# Editing a minibinder against a DUF1697 domain-containing protein

Target, a bacterial DUF1697 domain-containing protein: MNGSKIKYIALLRGVNVGGKNKVSMPELKAAFENAGFTEVSTYINSGNVFFSCEEKEITDLQQQCRQVVLDTFSLEIPIAVLSVNALADALNHAPEWWDRDADSKHNAIVVIAPAKADAVIKTVGEAKPEYEKVAYHGQVIFWSAPIKTFSRTRWLKVVSTSAYGNITIRNANTIKKLLQPGSDKG

Starting binder, 66 residues: ELKLTEDEAFVFMSLIAGGDYKGIAKYFGLKNQEQVNKKVVEILREIYKKYPKNKAVQNIYKQYVA

Structure prediction before any mutation:
Amino acid sequence: MNGSKIKYIALLRGVNVGGKNKVSMPELKAAFENAGFTEVSTYINSGNVFFSCEEKEITDLQQQCRQVVLDTFSLEIPIAVLSVNALADALNHAPEWWDRDADSKHNAIVVIAPAKADAVIKTVGEAKPEYEKVAYHGQVIFWSAPIKTFSRTRWLKVVSTSAYGNITIRNANTIKKLLQPGSDKG
Amino acid sequence: ELKLTEDEAFVFMSLIAGGDYKGIAKYFGLKNQEQVNKKVVEILREIYKKYPKNKAVQNIYKQYVA
């Protein structure tokens, strides 16, 4: 079956932060185009890359994207890939508490295949319901916590667990904007 | 347990959440990436001084400062 293309998003972790891992968005776009992806665009400098190709296994796409970034920028960084439709489906199932109040930070944690969301949650441990809320759908884990009690959360420790290598994180505002019309024109 | 000021908690959570520098810039009224980088380093150094043995603090400090 040819001619059917799937739209994907690659989410790079840790680019353009702390003066480290500098990645030009125009160069990143060109690198993805040179790798044979079509309809390539970037959204903001945190490394959100839209692209289209024939349907492939997500793990193969993630490896291909990692190799493009390694070859172009000499960076070995985690990259999550999921289809735009899978991201949209996950956000349609976002919990009612997610992105509902300004006193909390609201996050989307995108799990890097072959890791699974339930395994990531098991590794981090049970959320502390007095201080945070966690749920998931598909590859996306929803994590919200009030800023004032953030330091009491279980999930603050995600960065020191083995699961950290298997995730990328965006705030709710960013992840929602990836699905808005026009976000893929970069 | 980390006993962080509200400013420290906002920055620390923003960095755990993938480095939301745009959010940090808005929170502190900062105008460019250099100002945001400097603020992040200042705040993280303060947190690290308070909790140099905390594993989450060590990890975030390494990612964004060291």

The target site includes a glycine-rich loop (Gly14 to Lys20), a hydrophobic patch (Trp143, Phe150, Leu156, Val159, Tyr164) and strand residues such as Lys105, Ile169 and Arg170. The binder approaches mainly with its first and fourth helices.

All structures and binding changes here are computed predictions, not observations. Each mutant is compared with the baseline, the best design so far.

## p.Ala56Leu

How does predicted affinity change with p.Ala56Leu?

Result: It falls. In the binder's fourth helix, alanine only grazes target Leu156, Val159 and Ser160. Leucine reaches target Tyr164, but the binder shifts and its Glu1 loses a salt bridge to target Arg152. Leucine may be too bulky here.

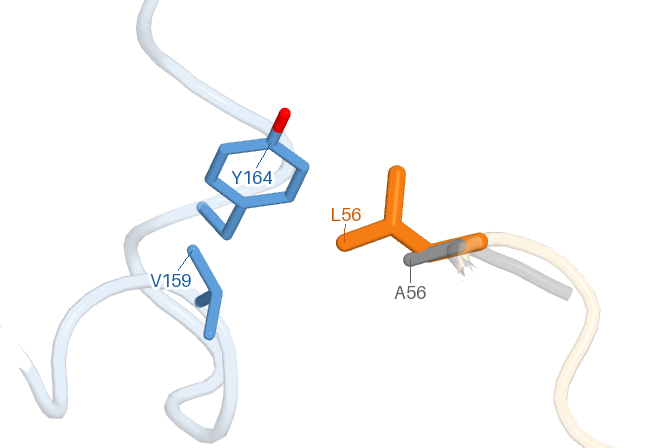
p.Ala56Leu near target Val159 and Tyr164, with the old binder overlaid on the new pose (old side chain gray, new orange, target blue). These views use one predicted model apiece and draw its polar contacts as dashes; the description keeps to bonds found in a majority of the models.

## p.Ala17Ile

Is p.Ala17Ile neutral for binding?

Result: No, it is predicted to be detrimental. This alanine, in the loop after the binder's first helix, lies lightly against the target. Isoleucine presses on target Asn107, Ile169 and Asn171, possibly crowding a partly polar spot.

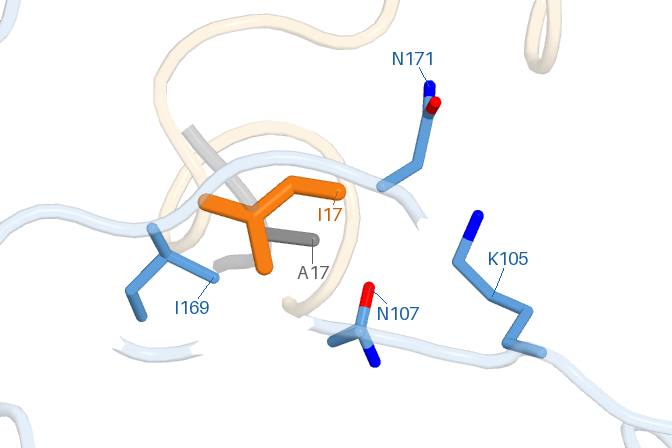
p.Ala17Ile with target Lys105, Asn107, Ile169 and Asn171.

## p.Ala56Val

Plainly, does p.Ala56Val help or harm binding?

Result: Neither, in the prediction. Valine turns alanine's faint contacts into packing against target Leu156 and Lys157. Being shorter than leucine, it seems to fit without moving the binder.

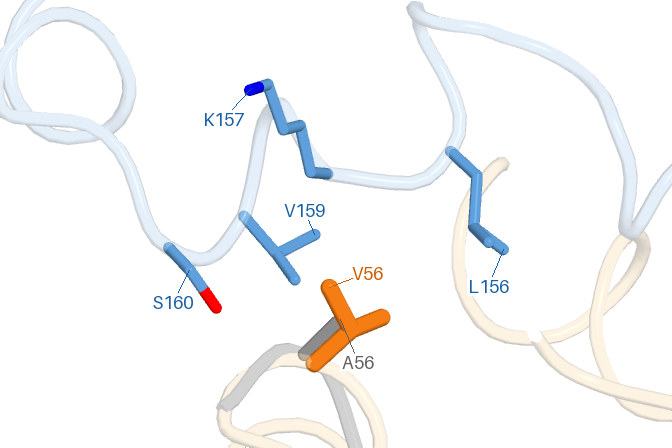
p.Ala56Val with target Leu156, Lys157, Val159 and Ser160.

## p.Leu2Val

What's the binding outcome of p.Leu2Val?

Result: No meaningful shift is predicted. Near the binder's N-terminus, valine keeps the backbone hydrogen bond to target Ser151 but gives up leucine's contact with target Leu156. Binder Glu1's salt bridge also goes, suggesting that neither contact is essential.

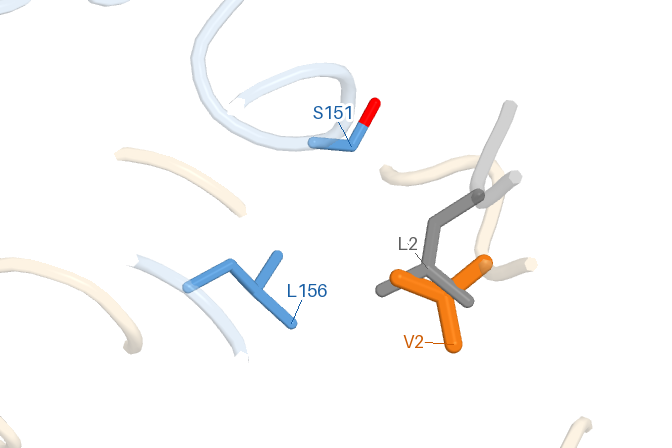
p.Leu2Val with target Ser151 and Leu156.

## p.Ile16Thr

What consequence does p.Ile16Thr have for binding?

Result: Modelled binding becomes weaker. From the binder's first helix, isoleucine nestles among target Trp143, Phe150, Leu156 and Val159. Threonine meets only Val159 and Tyr164, and the binder moves. A smaller, polar side chain probably covers this greasy patch poorly.

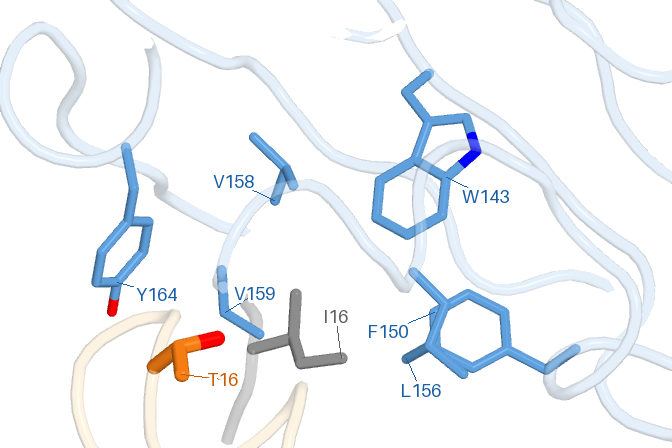
p.Ile16Thr with target Trp143, Phe150, Leu156, Val159 and Tyr164.

## p.Gln63Arg

Would dropping p.Gln63Arg from the panel mean missing a better binder?

Result: No, predicted binding declines. Glutamine, in the binder's fourth helix, rests on target Tyr164 and hydrogen bonds to it. In a shifted pose, arginine merely brushes target Arg13, Gly14 and Asn21, apparently replacing neither interaction.

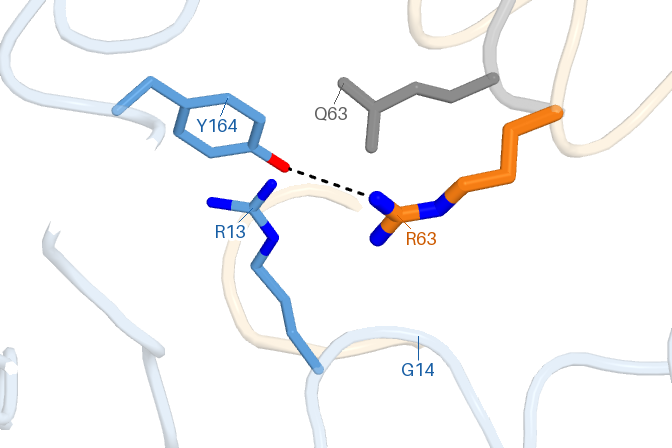
p.Gln63Arg with target Arg13, Gly14 and Tyr164.

## p.Ala17Met

What happens to predicted affinity with p.Ala17Met?

Result: It falls. Methionine extends beyond alanine's light contacts to lie against target Asn107, Trp143 and Ile169, while binder Leu4, Glu6 and Gln63 lose packing. As with isoleucine, added bulk seems to cost more than it brings.

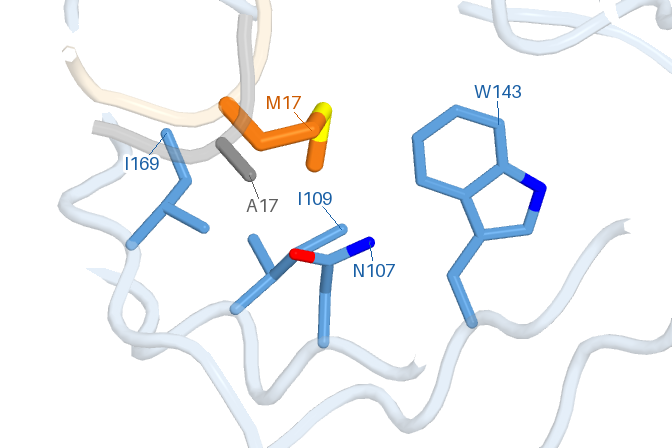
p.Ala17Met with target Asn107, Ile109, Trp143 and Ile169.

## p.Phe12Ala

Is p.Phe12Ala a neutral change?

Result: No, it is computed to be detrimental. The ring on the binder's first helix covers target Phe150 and Leu156, whereas alanine scarcely reaches Phe150. Binder Ile16 also loses target Trp143, so the ring may support the surrounding hydrophobic cluster.

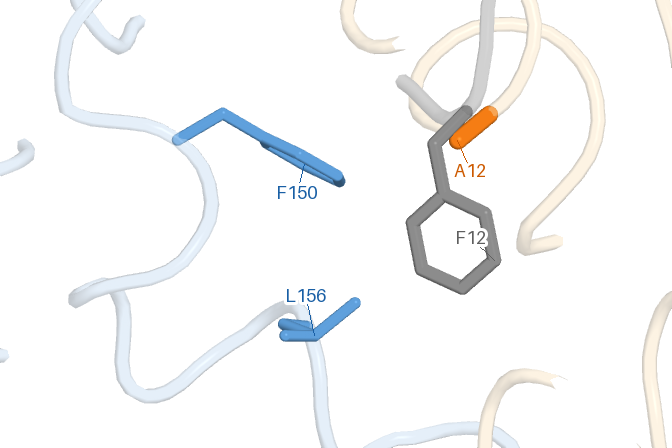
p.Phe12Ala with target Phe150 and Leu156.

## p.Asn37Ser

Does p.Asn37Ser help or harm?

Result: Neither, really, as modelled. Asparagine in the binder's third helix skims target Gly18 and Gly19, and serine makes no lasting contact. The binder resettles, trading N-terminal contacts for first-helix packing, perhaps an even exchange.

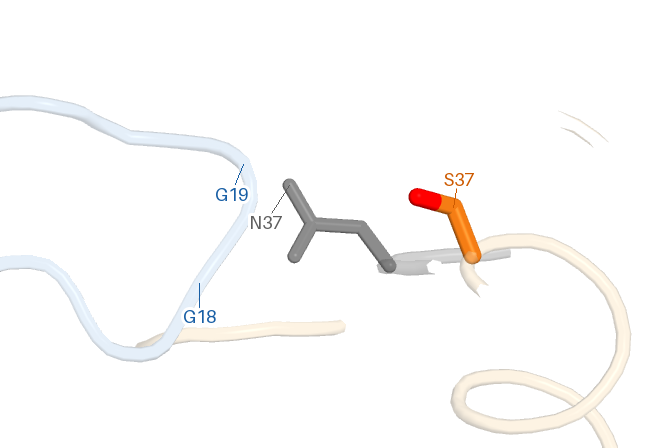
p.Asn37Ser with target Gly18 and Gly19.

## p.Gly18Gln

What's the outcome of p.Gly18Gln?

Result: A predicted improvement, and this mutant becomes the baseline. The binder's loop glycine hardly meets target Val17 and Ile169. Glutamine lies along target Arg13 and hydrogen bonds to target Arg170 and the backbone of Leu12, Gly14 and Ser46. Its amide both donates and accepts hydrogen bonds, which probably suits this polar pocket.

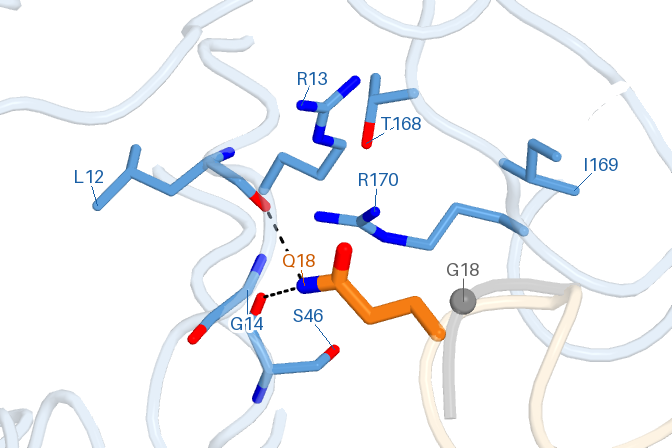
p.Gly18Gln with target Leu12, Arg13, Gly14, Ser46 and Arg170.

## p.Tyr64Phe

What does p.Tyr64Phe do to binding?

Result: Predicted binding becomes stronger, and the edit joins p.Gly18Gln in the baseline. Without its hydroxyl, the binder's fourth-helix ring keeps target Val17 and adds target Gly18. The pose changes, letting binder Glu6 touch target Thr149 and hydrogen bond to the backbone of Phe150 and Ser151. The gain may owe as much to this repositioning as to the less polar ring.

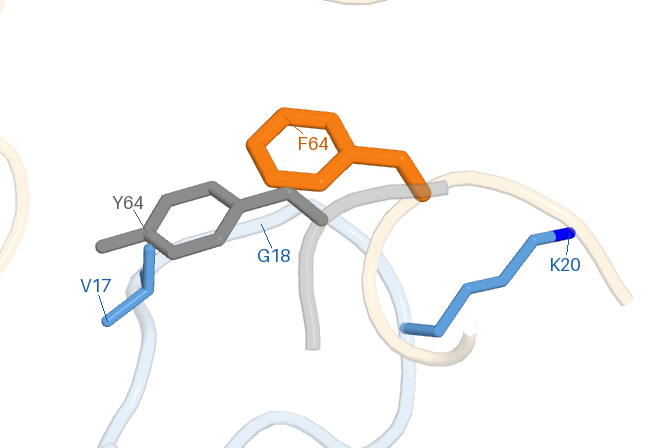
p.Tyr64Phe with target Val17, Gly18 and Lys20, the old binder overlaid on the new pose.

## p.Ala17Asp

Would leaving out p.Ala17Asp mean missing a better binder?

Result: No, predicted binding declines sharply. Binder Ala17 now sits against target Ile169 and Arg170. Aspartate keeps both and forms a salt bridge with Arg170, but binder Glu6 loses its new contacts. Squeezing a charge into this tight spot may cost more than the bridge repays.

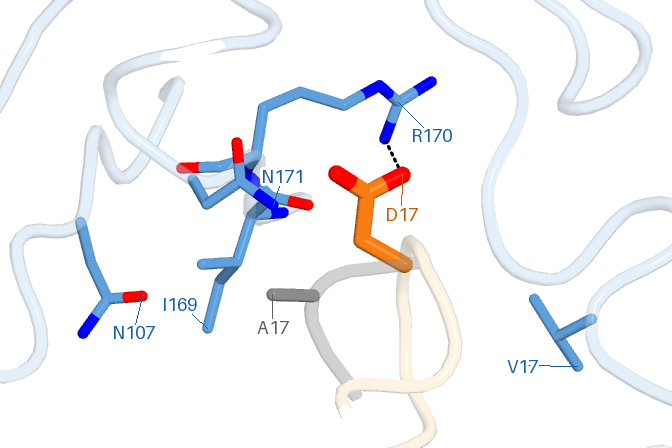
p.Ala17Asp with target Val17, Asn107, Ile169, Arg170 and Asn171.

## p.Gln63Glu

How does predicted affinity respond to p.Gln63Glu?

Result: It falls steeply. In this baseline, binder Gln63 hydrogen bonds to the target backbone at Gly14, Val17 and Gly18, and its own backbone pairs with Gly19 and Lys20. Glutamate bonds to target Tyr164 instead, the binder shifts and its Glu6 contacts go. Glutamate's side chain cannot donate hydrogen bonds, which may explain its failure to hold the loop.

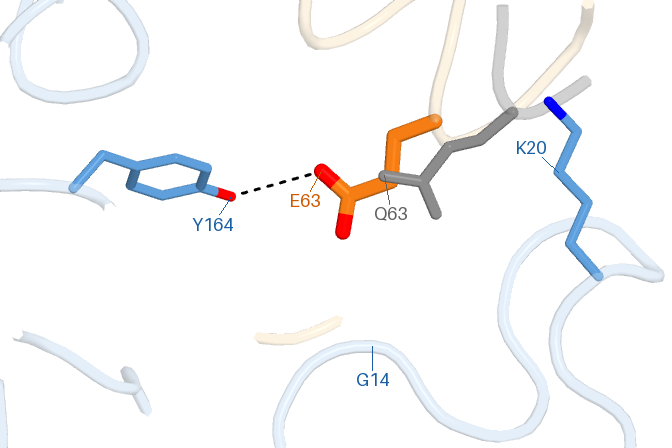
p.Gln63Glu with target Gly14, Lys20 and Tyr164, the old binder overlaid on the new pose.

## p.Ala66Glu

Is p.Ala66Glu neutral for binding?

Result: Yes, it is predicted to be neutral. At the binder's C-terminus, both side chains only graze target Lys20. No salt bridge forms, perhaps because the chain end is mobile.

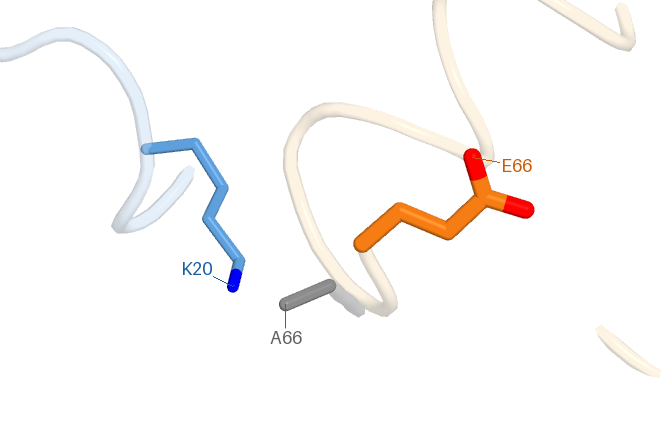
p.Ala66Glu with target Lys20.

## p.Phe10Lys

Put plainly, does p.Phe10Lys help or harm?

Result: It greatly harms predicted binding. The binder's first-helix phenylalanine leans on target Lys105 and Ile147. Lysine swaps Ile147 for Phe150 and brings its positive charge close to Lys105, while binder Glu6 loses its hold. Repulsion and the missing ring probably both contribute.

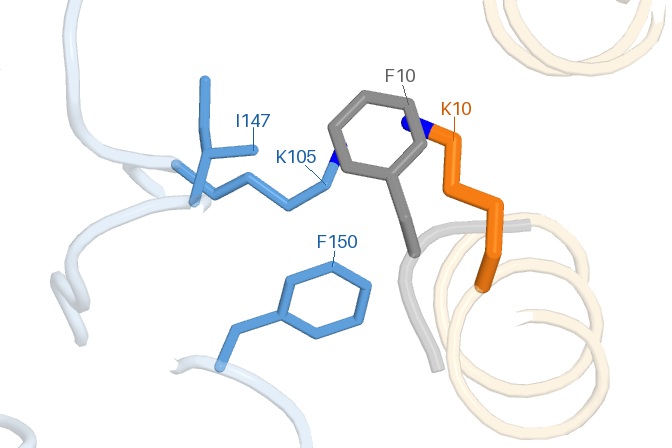
p.Phe10Lys with target Lys105, Ile147 and Phe150.

## p.Ile16Leu

What's the binding outcome of p.Ile16Leu?

Result: No meaningful shift is expected. Binder Ile16 now contacts target Val159, Tyr164 and Ile169, and leucine keeps all but Ile169. Unlike threonine, it preserves size and hydrophobicity, which appears sufficient.

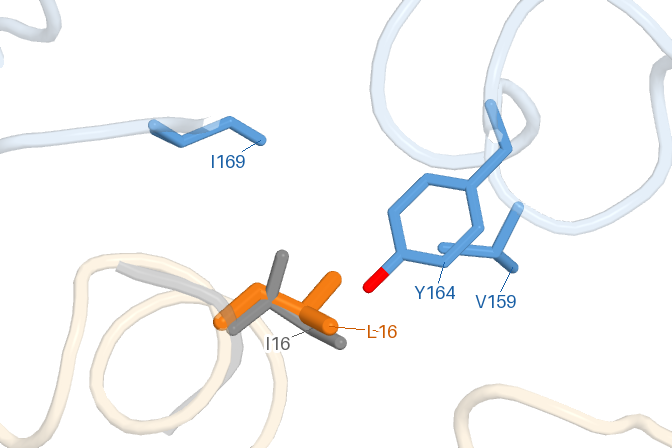
p.Ile16Leu with target Val159, Tyr164 and Ile169.

## What this target wants

The best design carries p.Gly18Gln and p.Tyr64Phe. It is predicted to bind far better than the start, with a confidently modelled interface.

Final binder: ELKLTEDEAFVFMSLIAQGDYKGIAKYFGLKNQEQVNKKVVEILREIYKKYPKNKAVQNIYKQFVA

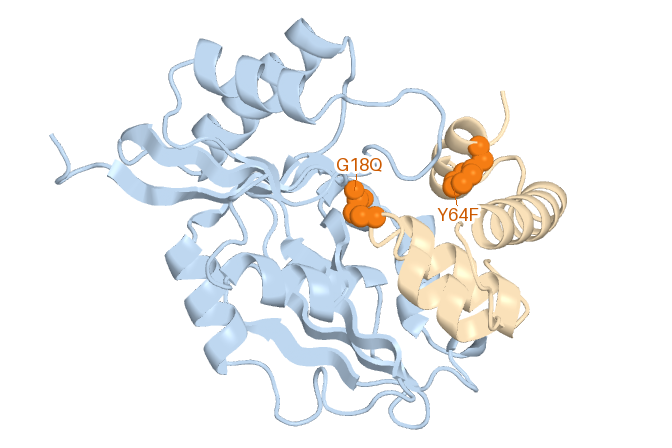
The final complex, target pale blue and binder pale orange, with the p.Gly18Gln and p.Tyr64Phe side chains as orange spheres.

The predictions favor glutamine at binder positions 18 and 63, hydrogen bonding to the target backbone in and around the glycine-rich loop, with phenylalanine at 64 against that loop. Along the first helix they favor aromatic rings at 10 and 12 and isoleucine or leucine at 16. Binder Glu6 may be a further anchor: its hydrogen bonds vanish in every sharply worse mutant, though it is never edited itself.

Small side chains are favored at binder position 17 (alanine) and 56 (alanine or valine), while 2, 37 and 66 tolerate the edits tried. The predictions argue against bulk or negative charge at 17, leucine at 56, threonine at 16, either charge at 63 and a positive charge facing target Lys105. An extra contact, even a salt bridge, need not improve predicted binding.